# Fitting a nanobody to ribosomal protein L23

A surface that mixes greasy side chains, exposed backbone and charges of both signs asks a binder to cover the nonpolar parts without leaving polar groups stranded. The site examined here, on 50S ribosomal protein L23 from Katanobacteria, posed that problem across a helix, a strand and neighbouring loops. All structures and binding effects described here came from computational prediction, with no laboratory measurement behind them.

Target sequence: MIQKPIISEKSMRLATEQVYMFEVSIDSNKKTIANDIESLYGVKPSAVRVQKRIGKSKRVLRAKKTRQTKTRKFAYVVVPKGKSIPGFDKVLEVDETENNES

Starting nanobody (VHH): EVQLVESGGGLVQAGGSLRLSCVASGIIISNNNLAWYRQPPGNERDWVATIIDGLTFYADSVKGRFTVSRDNAKNTLYLQMNSLEPEDTATYYCWDSNNKIWGQGTLVTVSS

Folding the sequences together gives this model.
């Protein structure tokens, strides 16, 4: 299941190459993710790649505490050319507005 | 027992506005992935808008005119439709991706 889109400078750059990054539930697979994207965006992916990131121990309060970060799963959703997932390409409009100020 | 009920449809003049509601019962939708679809008369169901994790996404045909919002206290998803055109005439459906359920639909007719 799709949990949230990942919107960052890296993910927006991937979107220019027709690849869209999402966080997904641990129990998701390529088929369920593809179906979710189609039902949520009306776009059928051409490919889905998944990556699981195992939680890591982190130091908190310098040497006295450690915490395990949550294991997370990500999906890289490839969309056919001529189609797109909206919301990943708005950065250029913001920059264009600022440049026109002066 | 689990259902989505759309309401707020009706007849409106071109250039007018409507607010659709989708009330969920038997589930809490505050964290669910939700979408609006529409089916024009004699045509297939088309994607309109989606809300995921508080982020909203829109089809190009409605961008800037339609706004999705959610009221967690009322367990309700909204679609605010402004600057309506005759091409917006359709039955509008709410979709819950987590539970894989559709609402029954509410008819919107935009007259010139």
């Amino acid at each position: 299941m799709i949990q949230k889109p990942i919107i960052s400078e890296k993910s927006m750059r991937l979107a220019t190459e027709q690849v869209y990054m999402f966080e997904v539930s641990i129990d998701s697979n390529k088929k369920t993710i593809a179906n979710d994207i189609e039902s949520l965006y009306g776009v059928k992916p051409s490919a889905v790649r998944v990556q699981k990131r195992i939680g890591k121990s982190k130091r908190v309060l310098r040497a006295k505490k450690t915490r395990q970060t949550k294991t997370r799963k990500f999906a890289y959703v490839v969309v056919p050319k001529g189609k797109s997932i909206p919301g990943f390409d708005k950065v250029l409009e913001v920059d264009e507005t600022e440049n026109n100020e002066s | 027992e689990v259902q989505l009920v759309e309401s707020g449809g009706g007849l409106v003049q071109a250039g007018g506005s409507l607010r659709l509601s989708c009330v969920a019962s038997g589930i809490i939708i505050s964290n669910n992935n939700l979408a609006w679809y529409r089916q024009p008369p004699g045509n297939e169901r088309d994607w309109v808008a989606t809300i995921i994790d508080g982020l909203t996404f829109y089809a190009d045909s409605v961008k800037g005119r339609f706004t999705v919002s959610r009221d967690n206290a009322k367990n309700t998803l909204y679609l605010q439709m402004n600057s309506l055109e005759p091409e917006d005439t359709a039955t509008y459906y709410c979709w819950d991706s987590n539970n894989k359920i559709w609402g029954q639909g509410t008819l919107v007719t935009v007259s010139s």

Residues are numbered sequentially along each chain, without an antibody numbering scheme. Initially, the binder's Tyr37, Trp47 and Thr50 hydrogen-bonded to the backbone of the target's helix at Glu38, Ser39 and Leu40. CDR1 reached the target's Ile2, CDR2 lay over its Pro5, Tyr41 and Pro86, and CDR3 approached its Asp36. Each trial made substitutions in the binder and was compared with the incumbent, the best design up to that point.

## CDR3 at the helix and CDR2 at the strand

Under Ser97Asp, in trial 1, predicted affinity for the target went up. Like the serine, this CDR3 aspartate rested against the target's Leu40, but it brought a negative charge close to the target's Asp36, and the binder's Trp95 lost its hydrogen bond to target Ser39. These contacts did not explain the gain. The variant became the incumbent.

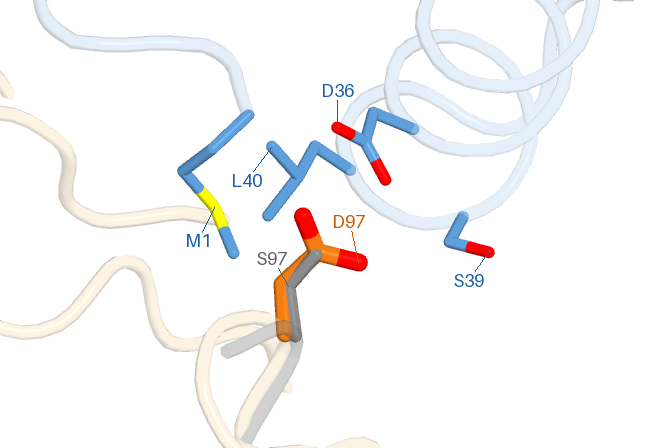
Ser97Asp near the target's Asp36, Ser39 and Leu40, with the old side chain gray, the new one orange and target residues blue. Each close-up shows one of several predicted models, with close polar atoms joined by dashes; a bond that most other predictions lack is treated as absent in the text.

The Asp53Phe + Lys100Arg variant of trial 2 was predicted to bind the target worse. Phenylalanine lay against the target's Lys4 as aspartate had, the binder's Ile52 also reached that lysine, and arginine preserved the salt bridge to target Asp36. Trading an acid for a nonpolar ring beside a lysine may have been costly, though this trial could not separate the substitutions.

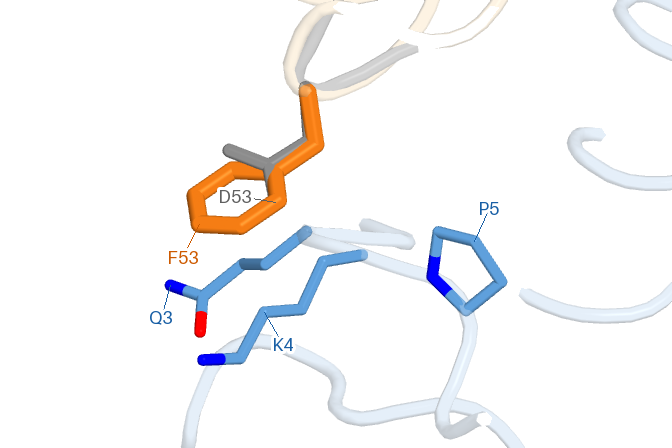
Asp53Phe beside the target's Gln3, Lys4 and Pro5.

In trial 3, Phe57Met sharply weakened predicted binding. The CDR2 ring had covered the target's Pro5, Tyr41 and Gly87, and with methionine the binder could no longer be placed reliably. Aromatic rings sit well against proline and tyrosine, and a flexible chain was perhaps a poor replacement on this patch.

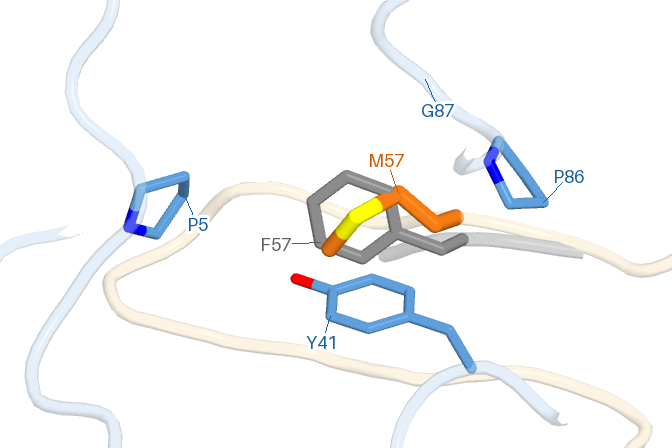
Phe57Met with the target's Pro5, Tyr41, Pro86 and Gly87.

The computed verdict on Trp95His + Asn98Asp, in trial 4, was greatly reduced binding. Tryptophan had leaned on the target's Ser39 and asparagine on its Met1, but the variant found no dependable orientation. Either the smaller ring or another acid next to the binder's Asp97 could have been responsible.

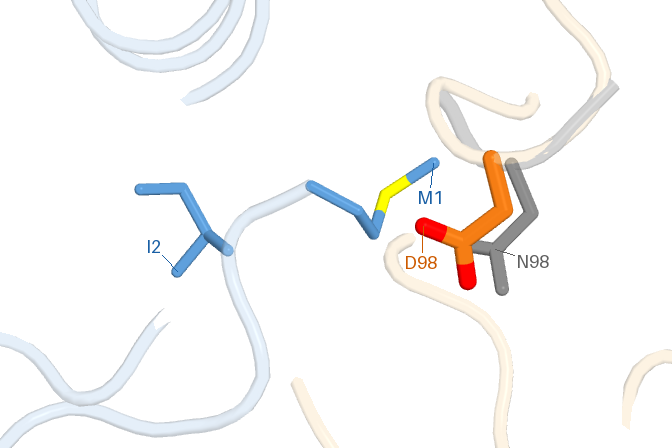
Asn98Asp near the target's Met1 and Ile2, with the variant laid onto the earlier design's pose.

By the model's reckoning, the Phe57Leu + Asp97Ser variant of trial 5 was a far weaker binder than the incumbent. Its position on the target was uncertain. Restoring Ser97 undid the earlier gain, but the starting design had formed an interface with that serine, so suspicion also fell on leucine as a cover for the target's Pro5 and Tyr41.

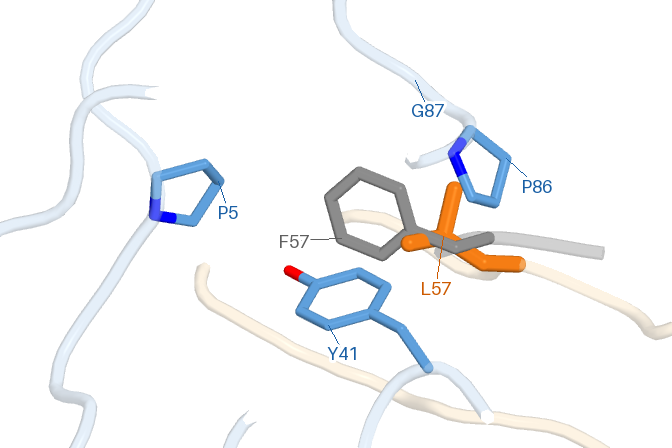
Phe57Leu with the target's Pro5, Tyr41, Pro86 and Gly87.

Under Asp53Ser + Lys100Arg, in trial 6, modelled affinity rose. Serine only grazed the target's Gln3 and Lys4, the binder's Ile52 lost contact with target Pro5, and arginine kept the salt bridge to target Asp36. This variant differed from that of trial 2 only at position 53, so serine suited that place better than phenylalanine, perhaps by being small and polar. Whether serine or arginine supplied the gain over the incumbent remained open. Both were carried forward.

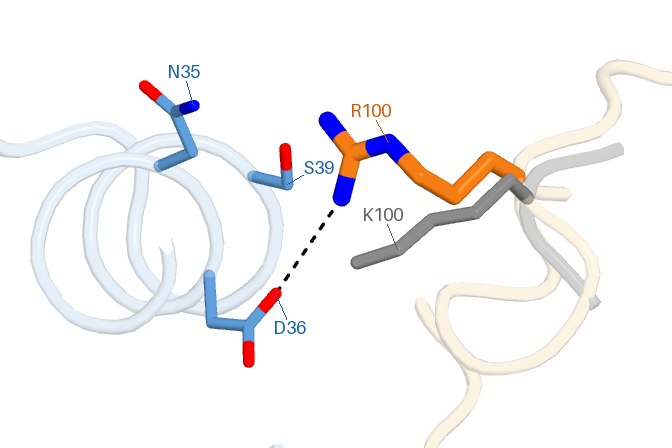
Lys100Arg beside the target's Asn35, Asp36 and Ser39.

## The loops surrounding the target's Leu40

The Phe57Tyr + Asp97Gly variant of trial 7 was expected to bind much worse. Phenylalanine had spanned the target's Pro5, Tyr41, Pro86 and Gly87, while aspartate had touched its Asp36 and Leu40. No trustworthy complex emerged. Tyrosine's hydroxyl may have lacked a partner, or glycine may have loosened CDR3.

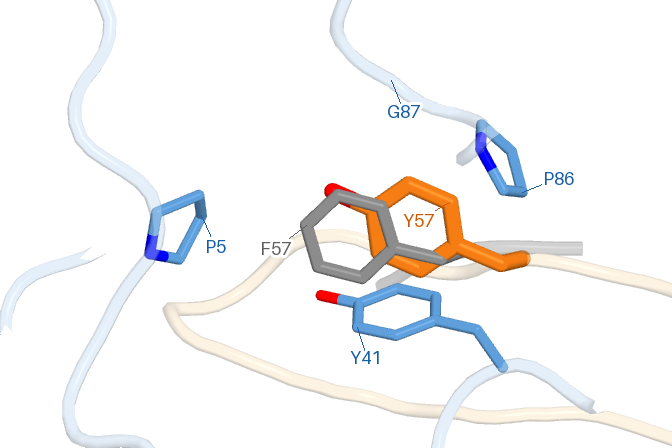
Phe57Tyr with the target's Pro5, Tyr41, Pro86 and Gly87.

In trial 8, Ala35Arg + Leu55Phe severely weakened modelled binding. Alanine had just brushed the target's Ser39 and leucine had rested on its Pro5, whereas the variant had no well-defined placement. A long, charged arginine could plausibly have crowded the helix, but the two enlargements were not tested apart.

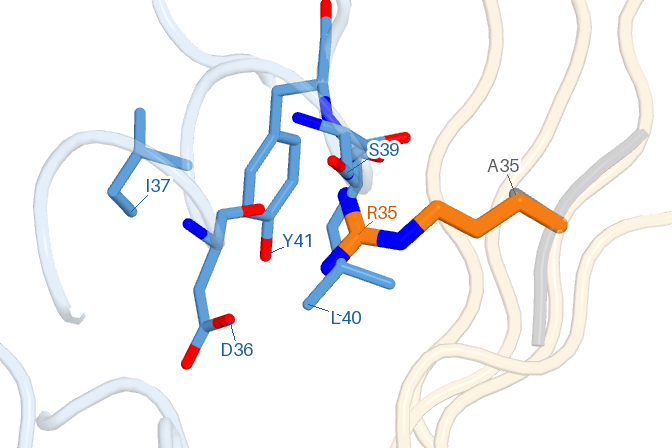
Ala35Arg near the target's Asp36, Ser39 and Leu40, with the variant laid onto the earlier design's pose.

The predicted verdict on Tyr58Ile + Arg100Tyr, in trial 9, was reduced binding. Position 58 remained at the fringe of the target's Pro86, and the binder's Ile52 regained contact with target Pro5. At position 100, the salt bridge to target Asp36 became a hydrogen bond from a neutral side chain. Losing that charge pairing was the likelier cost.

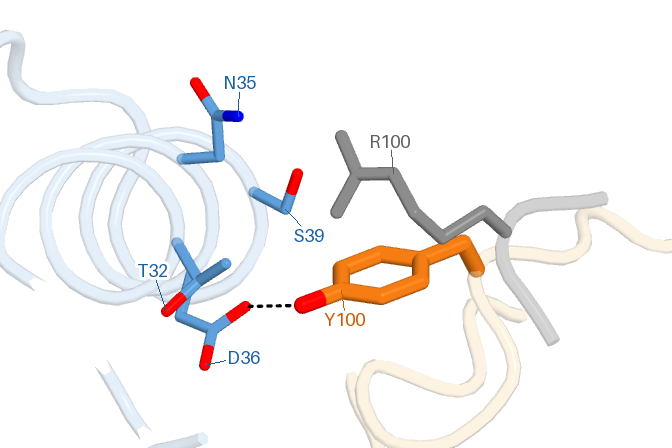
Arg100Tyr beside the target's Thr32, Asn35, Asp36 and Ser39.

As modelled, the Asn33Phe + Leu55Ser variant of trial 10 was a much weaker binder than the incumbent. It did not dock convincingly. The CDR1 asparagine had hydrogen-bonded to the backbone of the target's Ile2 while touching its Leu40, and a phenyl ring cannot offer such a bond. Serine also removed nonpolar cover from target Pro5, so either change could have mattered.

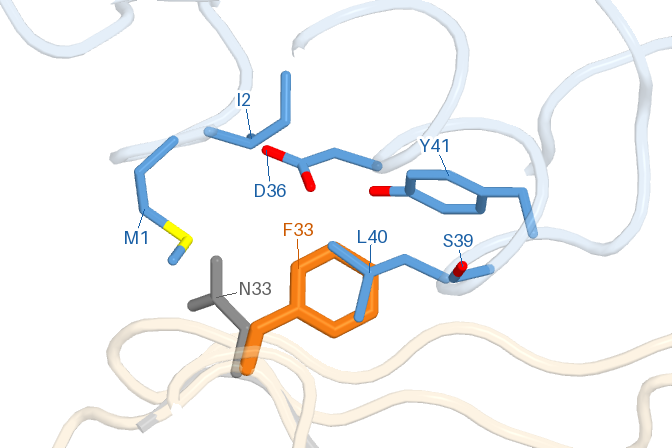
Asn33Phe near the target's Ile2 and Leu40, with the variant laid onto the earlier design's pose.

Under Leu34Met + Ala35Phe, in trial 11, computed affinity fell steeply. The original residues had only skimmed the target's Leu40 and Ser39, respectively, yet the variant could not be positioned with confidence. Together with trial 8, this suggested little room at position 35, although neither trial changed it alone.

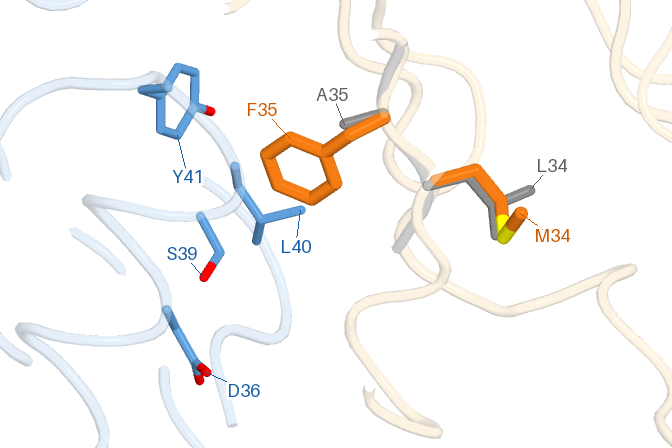
Leu34Met + Ala35Phe near the target's Ser39 and Leu40, with the variant laid onto the earlier design's pose.

The Thr50Asp + Arg100Glu variant of trial 12 was predicted to bind far worse. It lacked a reliable binding mode. Threonine had touched the target's Leu40 and hydrogen-bonded to its backbone, a role poorly suited to aspartate if the partner was the carbonyl oxygen. Glutamate, meanwhile, put an acid where arginine had paired with target Asp36.

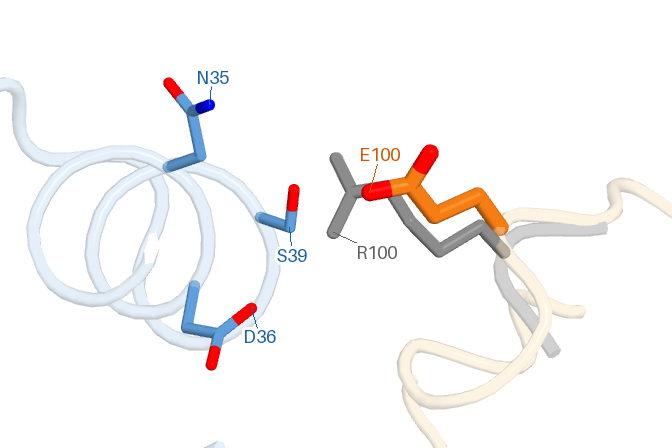
Arg100Glu near the target's Asn35, Asp36 and Ser39, with the variant laid onto the earlier design's pose.

In trial 13, Asn33Asp + Phe57Leu greatly weakened predicted binding. No credible arrangement of the complex resulted. Aspartate kept asparagine's shape but lacked its hydrogen-bond donor, which may have mattered at the target's Ile2 backbone. Leucine at 57 had already featured in a large loss, so the blame could not be assigned.

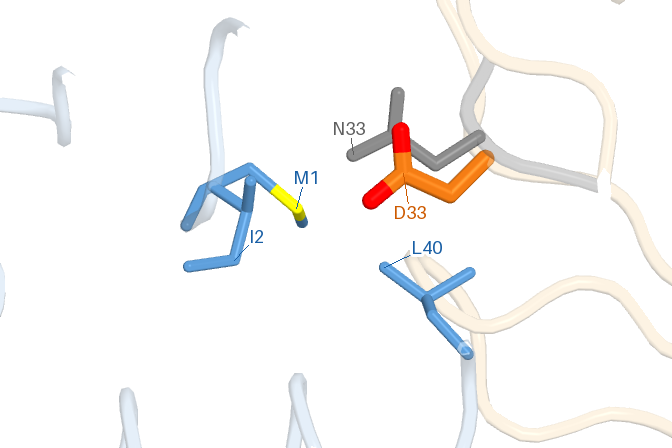
Asn33Asp near the target's Met1, Ile2 and Leu40, with the variant laid onto the earlier design's pose.

The model's verdict on Asn33Met, in trial 14, was much reduced binding. This substitution alone left the binder's placement unresolved. Methionine could in principle have touched the target's Leu40, but its side chain could not replace the hydrogen bond to target Ile2. Phenylalanine, aspartate and methionine all lacked an amide donor, which pointed to that group as the requirement.

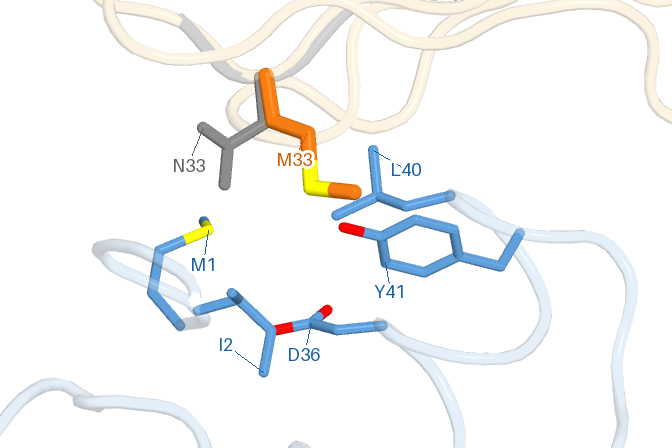
Asn33Met near the target's Ile2 and Leu40, with the variant laid onto the earlier design's pose.

## CDR2 and the proline patch

By the model's estimate, the Phe57Gly + Arg100Glu variant of trial 15 was a far weaker binder than the incumbent. Glycine gave up the ring's contacts, retaining only a faint touch on the target's Pro86, and glutamate made no lasting contact in place of the salt bridge to target Asp36. The binder's Thr50 and Ile52 picked up the target's Tyr41 and Pro5, respectively, but apparently could not compensate.

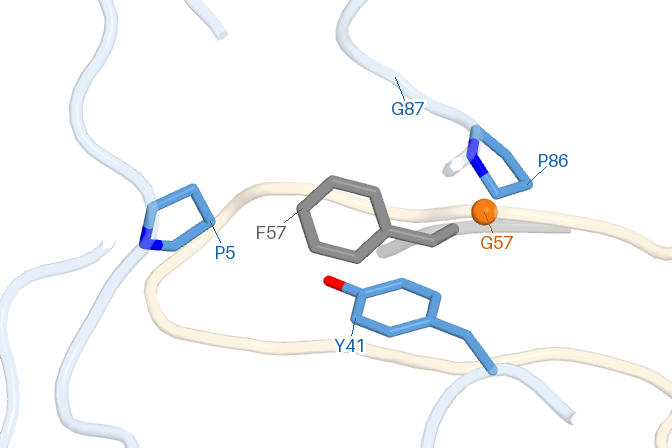
Phe57Gly with the target's Pro5, Tyr41, Pro86 and Gly87.

Under Leu34His + Phe57Val, in trial 16, expected affinity went up. Histidine, like leucine, scarcely reached the target's Leu40. Valine held on to the target's Tyr41 and Pro86 but relinquished Pro5 and Gly87. Position 57 therefore did not require an aromatic ring. A compact, branched side chain may have fitted where methionine and leucine had not, but histidine might equally have helped, and the contacts did not account for the gain. The pair entered the incumbent.

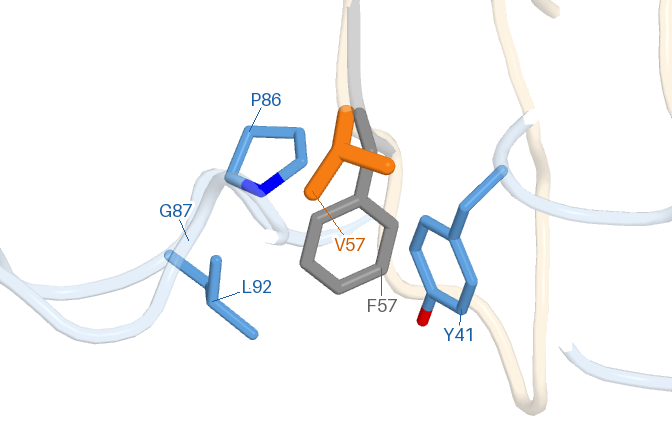
Phe57Val with the target's Tyr41, Pro86 and Gly87, with the old binder laid onto the new pose.

The Ile51Pro + Ile52Val variant of trial 17 was computed to bind much worse. Ile51 had made no persistent target contact, while Ile52 had lain against the target's Tyr41. The variant's orientation was indeterminate. Proline may have distorted the backbone leading into CDR2, or the shorter valine may have fallen short of the tyrosine.

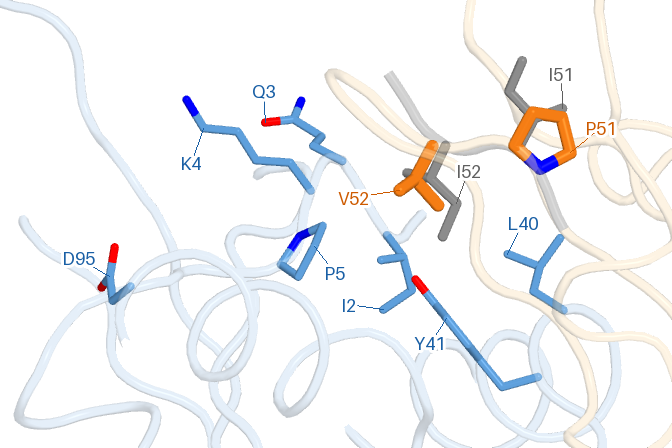
Ile51Pro + Ile52Val near the target's Pro5, Leu40 and Tyr41.

In trial 18, Gly54Asp + Leu55Phe improved predicted binding. Position 54 stayed clear of steady contact with the target, while phenylalanine kept leucine's contact with target Pro5 and extended it to Lys4. A broad ring suits proline and the aliphatic stem of lysine, making it the plausible contributor, though it was not isolated. Its acceptance here also cast more suspicion on Ala35Arg in trial 8, albeit in a different background. Both substitutions were kept.

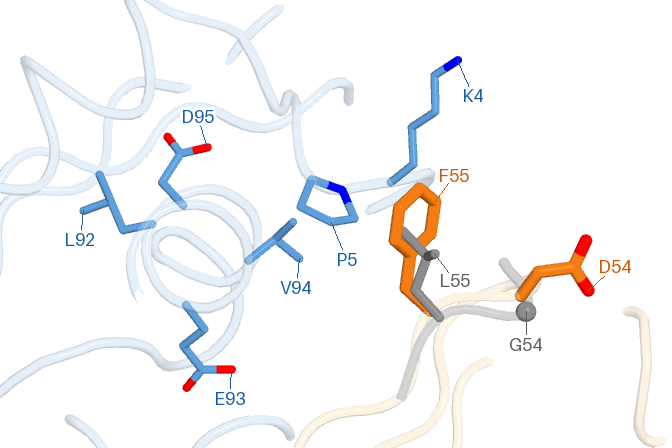
Gly54Asp + Leu55Phe near the target's Lys4, Pro5 and Glu93.

## What the target asks of a binder

The design from trial 18 was the best overall, with a confidently modelled interface and far better predicted binding than the start. It carried Leu34His + Asp53Ser + Gly54Asp + Leu55Phe + Phe57Val + Ser97Asp + Lys100Arg.

Final sequence: EVQLVESGGGLVQAGGSLRLSCVASGIIISNNNHAWYRQPPGNERDWVATIISDFTVYADSVKGRFTVSRDNAKNTLYLQMNSLEPEDTATYYCWDDNNRIWGQGTLVTVSS

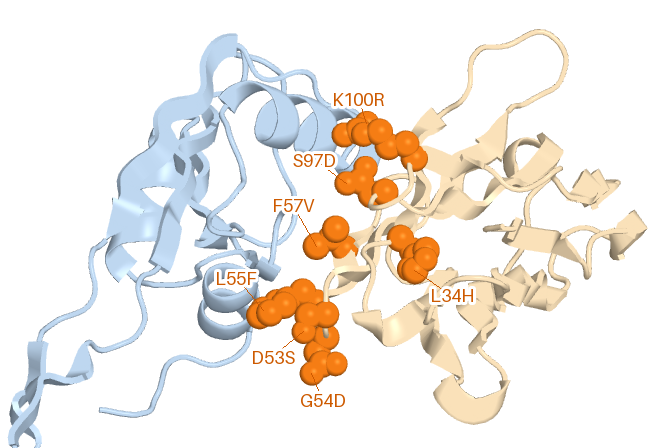
The whole final complex, with the target pale blue, the binder pale orange and side chains that differ from the start as orange spheres.

The predictions favored a binder that satisfied exposed target backbone while enclosing the target's Leu40. The binder's Asn33 bonded to target Ile2, and Tyr37, Trp47 and Thr50 bonded to the helix backbone at Glu38 through Leu40. Of these, only Asn33 was tested alone, and its amide appeared worth preserving.

Across the target's Lys4, Pro5, Tyr41 and Pro86, the predictions favored nonpolar cover from the binder's Trp47, Ile52, Phe55 and Val57, with a small polar residue preferred to phenylalanine at 53. Shape seemed to matter at 57, where phenylalanine and valine served but methionine, leucine, tyrosine and glycine appeared only in large losses.

Near the target's Asp36, they favored a positive charge at binder position 100. They also favored aspartate over serine at 97, despite the like charge; in the final model it hydrogen-bonded to target Ser39, beside the binder's Trp95. That model also linked the backbone of binder Thr56 to target Lys90, and binder Lys63 to target Glu93, though neither position was varied.

The clearest substitutions to avoid were methionine at 33 or 57. On the weaker evidence of paired substitutions, the predictions also disfavored bulk at 35, acids at 50 or 100, proline at 51 and a smaller ring at 95.